Mutating a nanobody against a Vibrio DNA uptake protein

Target, the Vibrio DNA uptake protein: MKKILLLLSLIFAFYTPSQVVWASNSSTKADEIKITVNINTASAEELSTLLNGVGLTKAKAIVMYRQANGPFKSKDDLTKVKGIGKSTVKKNEERILL

Starting nanobody, numbered sequentially: EVQLVESGGGLVKPGGSLRLSCAASGFTFPPAVMAWFRQAPGKEREFVSAILLSGTTQYADSVKGRFTISRDNAKNSLYLQMNSLRAEDTAVYYCAARRHLRRGVLYVRFEVWGQGTLVTVSS

Predicted complex (target, then binder):
Amino acid sequence: MKKILLLLSLIFAFYTPSQVVWASNSSTKADEIKITVNINTASAEELSTLLNGVGLTKAKAIVMYRQANGPFKSKDDLTKVKGIGKSTVKKNEERILL
Amino acid sequence: EVQLVESGGGLVKPGGSLRLSCAASGFTFPPAVMAWFRQAPGKEREFVSAILLSGTTQYADSVKGRFTISRDNAKNSLYLQMNSLRAEDTAVYYCAARRHLRRGVLYVRFEVWGQGTLVTVSS
């Protein structure tokens, strides 16, 4: 309810430098995000940017495959796209969403 | 020098709506990712929503269906439409930007931050 009190409390929380032990855990919560990509809805441009080892040509092939064959049902189904093998799927495993 | 300046915060009743804006300046190219974070009193700053240069969005589960992020790359502006606001949405809202994405990056740290704009949801 009191806007000024909320702002002051945030300022004081910011000035506690003795808490420098945050390095490994706090960096994933306070100032970063995990980037994921939905292989059933993402554009070819986004697929090529976010999938390691997938350039624009392969990304267009992903889009064409799902348009012709329906949505992927698993991450491993991505190997049905020409030029995408098991190693490519494995190195992107954490960022692929269906 | 790059800067982000938030605006549009204020007091709103539960169930109400508010639209936040973030003006970006000093960027040579539109940032690859822009995002909103928020920090309630006594809590850690938390992710709200992000939008890629391509237009793809991500939302925290707590705001899905109520909040809509958008960006205007020509104006270097980021927006957050907040609907169906709840007391739990009371926080300082920060605009953040990441200039470039390396191909295949999994985690993105935001490097440019605004000063924040206060949103208070109260009867």

All structures and outcomes here are computed predictions, not measurements.

1. Q: Binder L106 lies against target K34, E94 and R95, and binder R109 against target S27, D31 and E32. Is L106F/R109Y a predicted downgrade from the starting sequence? A: No, essentially a lateral move, so it is not kept. The pose shifts, Y109 hydrogen-bonds to target E32, and binder R103 loses its bond to target V54. F106 retains backbone pairing with target I35, which may matter more than its side chain.

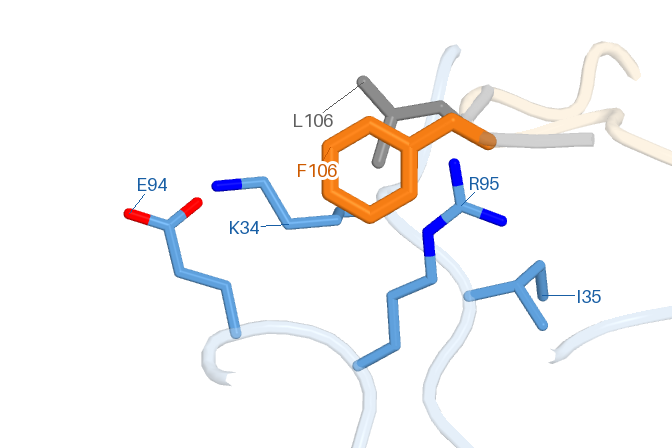
L106F near target K34, I35, E94 and R95, with the old side chain gray (overlaid on the new pose), the new one orange and the target blue. Each close-up shows one of several predicted models, with close polar atoms joined by dashes; the text follows the consensus of the predictions, so the two can differ.

2. Q: Binder V105, in CDR3, only grazes target I35 and R95. Does V105A lose predicted affinity? A: No, it is preserved. A105 still brushes R95, suggesting that the trimmed methyl groups contribute little.

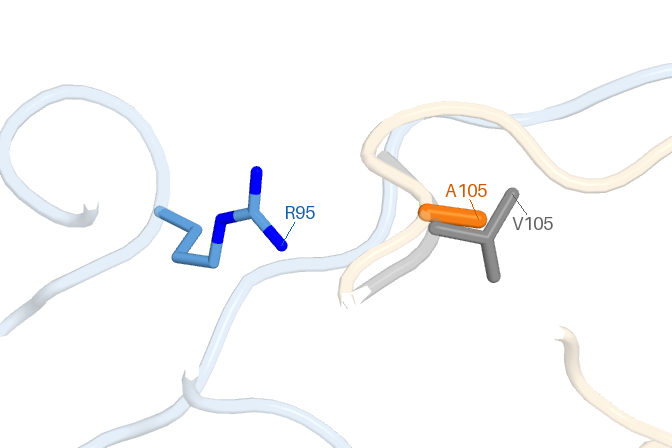
V105A beside target R95.

3. Q: Binder G55, in CDR2, has no stable contact, while F110, in CDR3, pairs with the target's D31 backbone and touches I33. Is G55S/F110L predicted to improve binding, or is it a liability? A: It greatly improves predicted binding, and this candidate becomes the parent sequence. S55 hydrogen-bonds to target E46 through backbone and side chain, and L110 keeps the old contacts while adding target E32. The pose shifts, bringing binder L52 onto target I33 and binder L53 onto target E46 and T49. Better seating of CDR2 probably helps, though neither mutation can be credited alone.

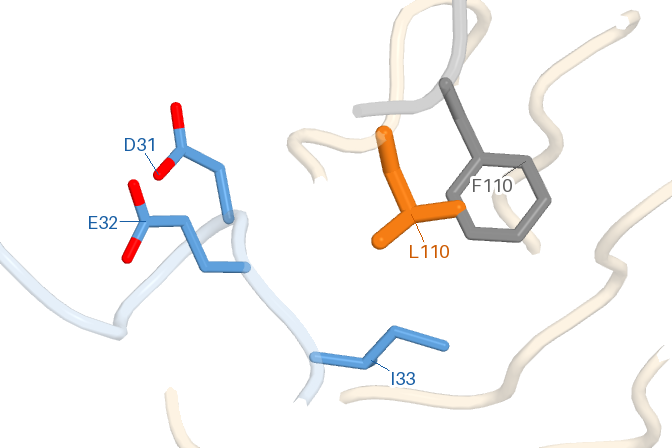
F110L with target D31, E32 and I33.

4. Q: Binder L106 rests against target K34, E94 and R95. Does predicted binding rise after L106D? A: No, it stays flat. D106 keeps the backbone bond to target I35 and forms a salt bridge with R95, which perhaps just offsets the lost packing.

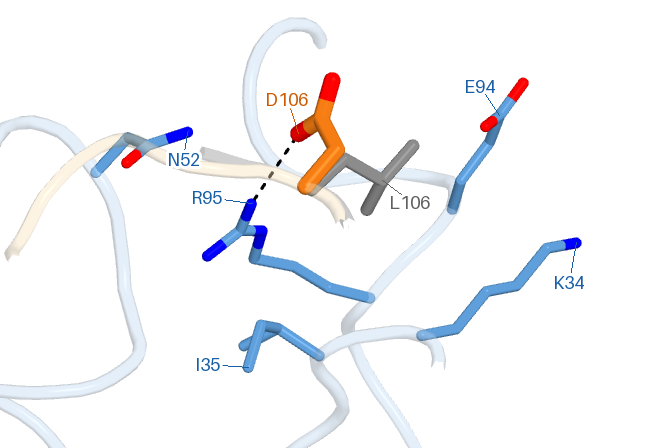
L106D among target K34, I35, E94 and R95.

5. Q: Binder V105 now hydrogen-bonds to target R95 through its backbone. After V105Y, should the nanobody bind more or less avidly? A: Apparently neither; modelled binding looks unchanged. Y105 makes the same bond, which needs no particular side chain.

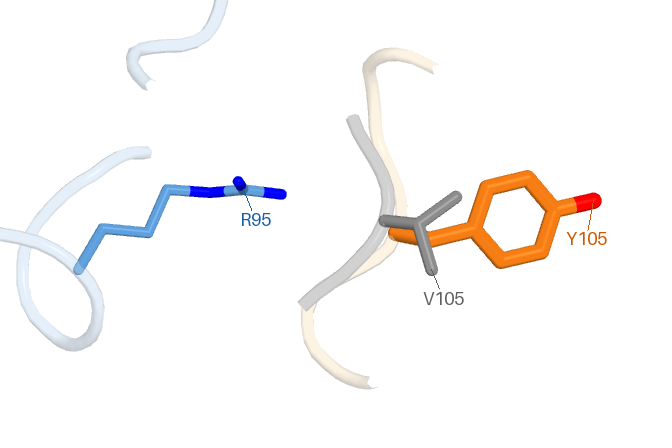
V105Y beside target R95.

6. Q: Binder Y107, in CDR3, leans on target K34. Is Y107F expected to bind worse than the parent sequence? A: No, about the same. F107 keeps that contact, so the hydroxyl seems dispensable.

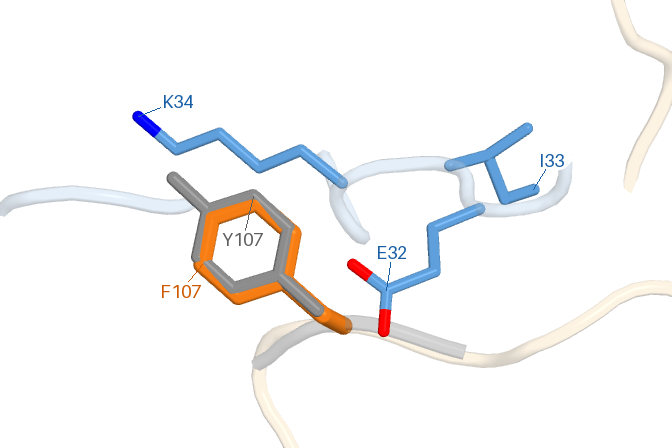
Y107F with target E32, I33 and K34.

7. Q: Binder S55 bonds to target E46, and binder L110 meets target D31, E32 and I33. Should S55K/L110K be considered a downgrade? A: Yes, a large predicted downgrade. The candidate cannot be placed reliably, so its contacts are unknown. Despite nearby acidic residues, lysine may suit neither serine's short hydrogen bond nor leucine's nonpolar packing.

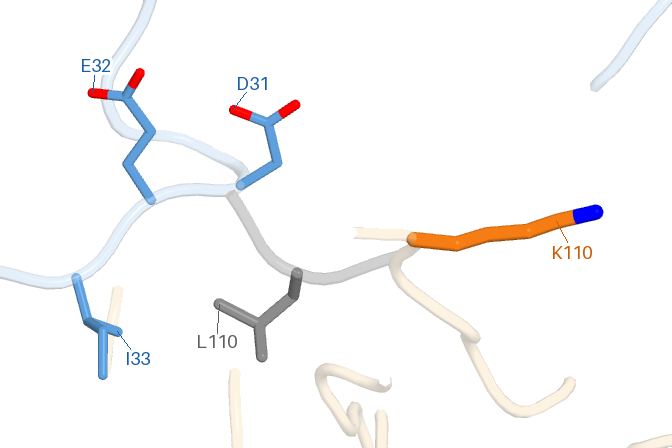
L110K overlaid on the parent pose, with target D31, E32 and I33.

8. Q: Binder T56, in CDR2, touches target L50. Does T56V lose affinity? A: No, it gains predicted affinity and is carried forward. V56 nestles against target V37, E46 and L50. Swapping a hydroxyl for a methyl preserves shape and probably suits this largely nonpolar patch.

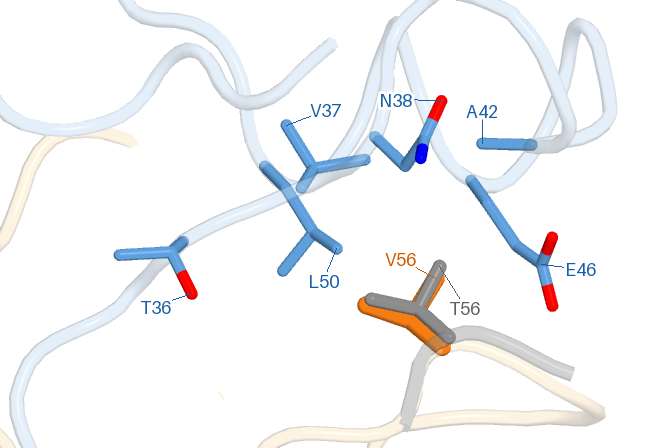
T56V among target V37, A42, E46 and L50.

9. Q: Binder Q58, in CDR2, hydrogen-bonds to target K34 and T36, while binder L110 contacts target D31, E32 and I33. Does Q58N/L110Y improve binding, or is it a liability? A: It is a severe predicted liability. N58 bonds only to T36, Y110 keeps only I33, and binder R45 loses its bond to target A30. Asparagine may be too short, tyrosine too bulky, or both.

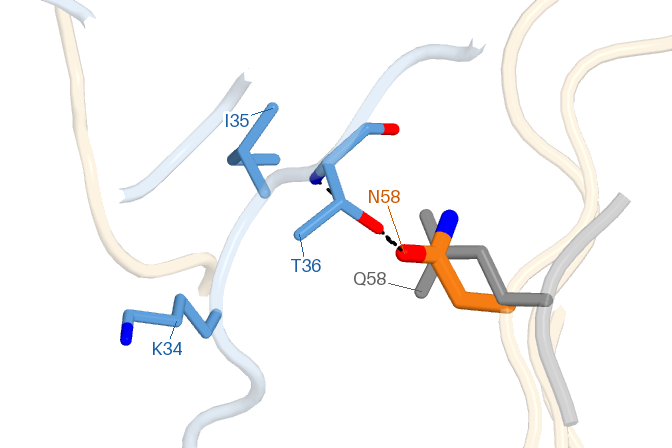
Q58N with target K34, I35 and T36.

10. Q: Binder V33, in CDR1, grazes target I33, and binder L52, in CDR2, covers target I33, I35 and L50. Does computed binding rise after V33A/L52Y? A: No, it falls. A33 remains marginal, while Y52 retains leucine's partners and adds hydrogen bonds to target T36. The contacts do not explain the decline.

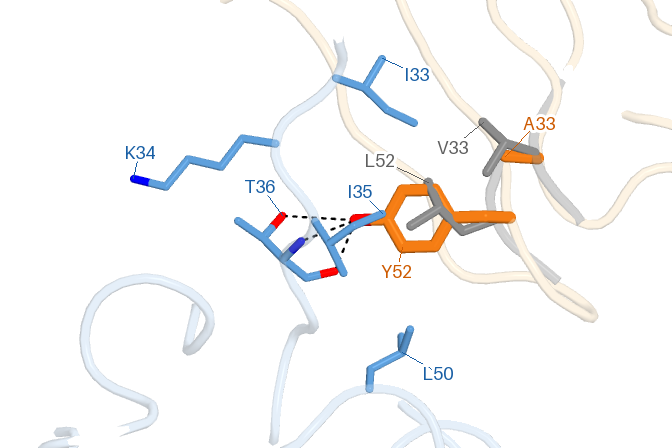
V33A/L52Y near target I33, I35, T36 and L50.

11. Q: Binder V108, in CDR3, sits against target I33 and I35, pairing backbones with I33. After V108F, is modelled binding more or less avid? A: Less avid, it seems. F108 keeps these contacts, but binder L52 loses target I33, I35 and L50. The ring probably crowds L52 off their shared surface.

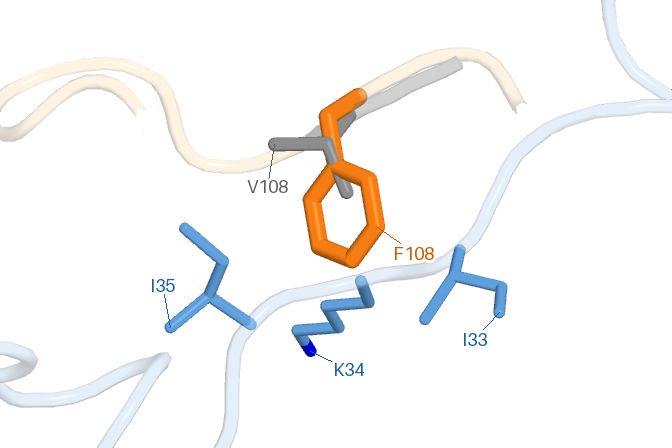
V108F with target I33, K34 and I35.

12. Q: Binder L53 touches target E46, T49 and L50, and binder L106 touches target K34, E94 and R95. Is L53F/L106T expected to bind worse than the parent sequence? A: Yes, worse. T106 trades E94 for a hydrogen bond to R95, F53 keeps only T49, and binder L52 and S55 lose contacts. Since position 106 tolerates other mutations, disturbance of CDR2 is the likelier, unproven, cause.

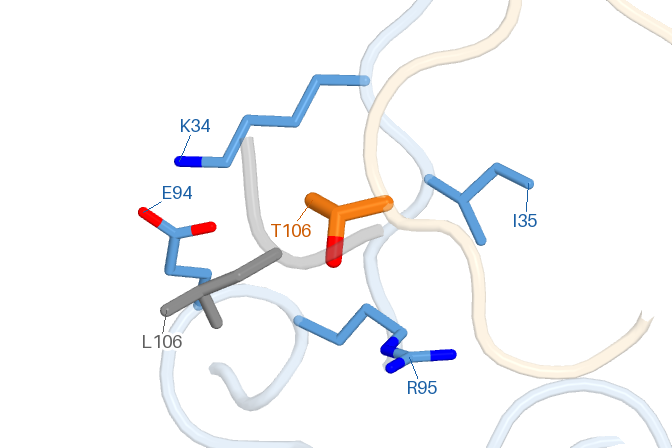
L106T among target K34, I35, E94 and R95.

13. Q: Binder V56 contacts target V37, E46 and L50, while binder L101, in CDR3, skims target I35 and L50. Is V56T/L101R a downgrade? A: Yes, the predicted drop is large. T56 exchanges its packing for a hydrogen bond to E46, R101 hardly reaches the target, and binder L52 and L53 lose contacts. The reversion presumably undoes valine's benefit, and a charge near L50 may add to the cost.

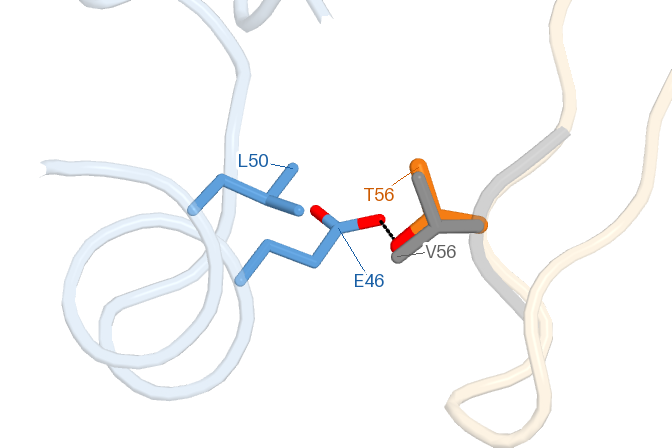
V56T beside target E46 and L50.

14. Q: In the binder's CDR2, A50 touches target I33, and the S54 backbone bonds to target E46. Does A50Y/S54M lose affinity? A: Yes, predicted affinity drops. Y50 bonds to the target backbone at K34 and T36, and M54 lies against target E46 and T49. However, binder L52, L53 and Q58 lose contacts, suggesting that added bulk displaces useful neighbours.

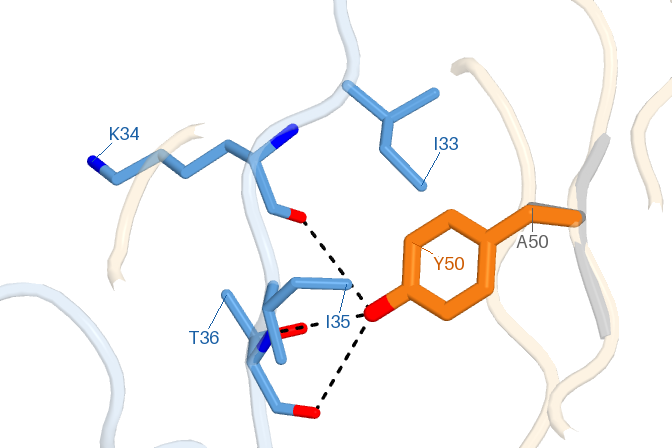
A50Y with target I33, K34, I35 and T36.

15. Q: Binder L53 rests on target E46, T49 and L50, and binder R109 on target D31. Is L53K/R109N an improvement or a liability? A: It is a major predicted liability. K53 finds no lasting contact, N109 only brushes target D31 and E32, and binder L52 and S55 lose contacts. Losing leucine's nonpolar packing plausibly loosens CDR2, though R109N may contribute.

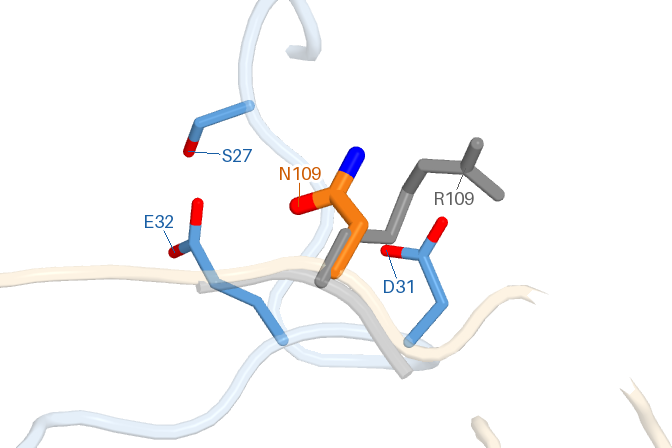
R109N near target S27, D31 and E32.

16. Q: Binder S54 bonds through its backbone to target E46, and binder R103, in CDR3, grazes target S48 and T49. Does predicted binding rise after S54K/R103H? A: Yes, it rises, and both mutations join the parent sequence. K54 keeps the backbone bond, while H103 hydrogen-bonds to the target backbone at S48 and G53, although binder Q58 loses a bond to target T36. The compact histidine may fit better, and lysine may complement acidic E46; their effects are not separated.

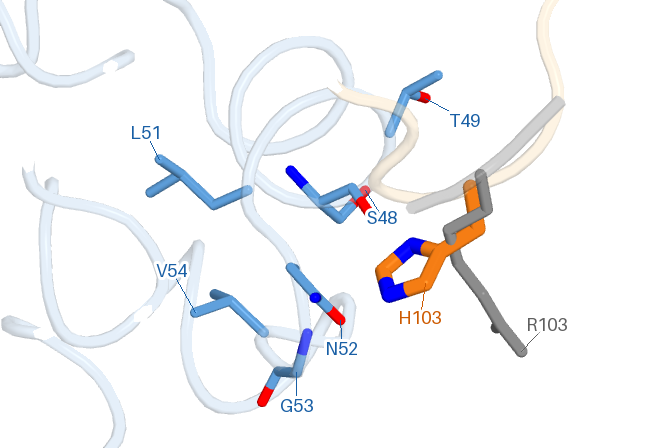
R103H among target S48, T49, N52 and G53.

17. Q: Binder V108 lies against target I33 and I35. After V108M, is the nanobody predicted to bind more or less avidly? A: Less avidly, it seems. M108 retains backbone pairing with I33 but packs only against I35. Binder L52, Q58 and H103 lose contacts while others form, so the longer side chain may unsettle a fit that suits valine.

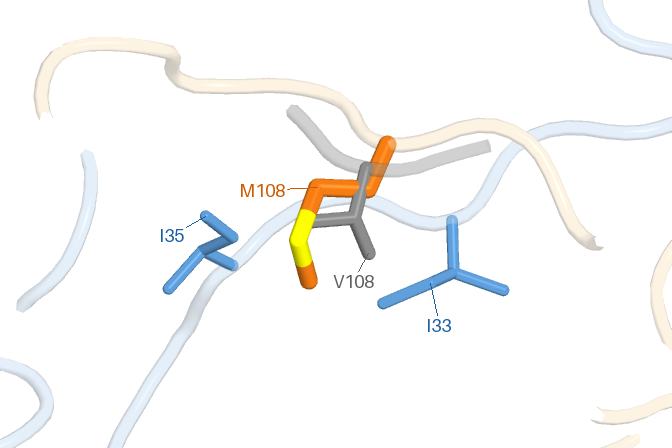
V108M beside target I33 and I35.

18. Q: Binder Y107 now touches target E32 and K34. Is Y107H expected to bind worse than the parent sequence? A: No, about the same, and the parent sequence stays. H107 keeps only K34, suggesting that the E32 contact matters little.

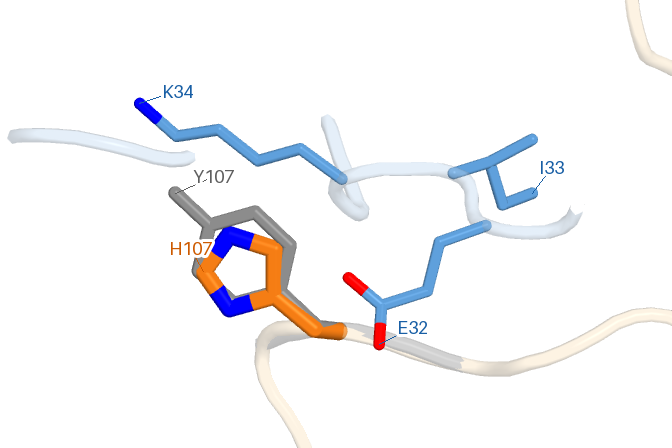
Y107H with target E32, I33 and K34.

The best design carries S54K/G55S/T56V/R103H/F110L and is predicted to bind far better than the start, with a confidently modelled interface: EVQLVESGGGLVKPGGSLRLSCAASGFTFPPAVMAWFRQAPGKEREFVSAILLKSVTQYADSVKGRFTISRDNAKNSLYLQMNSLRAEDTAVYYCAARRHLRHGVLYVRLEVWGQGTLVTVSS

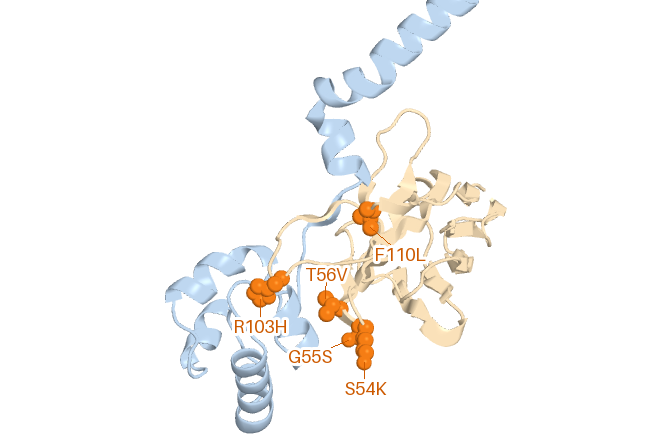
The final complex, with the target pale blue, the binder pale orange and mutated side chains as orange spheres.

The predictions favor a binder whose CDR3 positions 106, 108 and 110 pair backbones with target I35, I33 and D31, supported by framework F37, R45, F47 and W113. They prefer compact valine at 108, and leucine at 110 together with serine at 55, which bonds to target E46. In CDR2, aliphatic L52, L53 and V56 cover the surface around target L50, while Q58 has the length to bond to the backbone of target K34 and T36. Binder K54 and H103 are favored as a pair, and positions 105 to 107 tolerate several substitutions.

The predictions disfavor larger side chains at binder 108 and threonine at 56. Judging only from paired mutations, they also discourage aromatics at 50, 52 and 53, tyrosine at 110, a shorter residue at 58, and positive charge at 53, 55, 101 or 110. Bulky replacements can add hydrogen bonds and still lower predicted binding.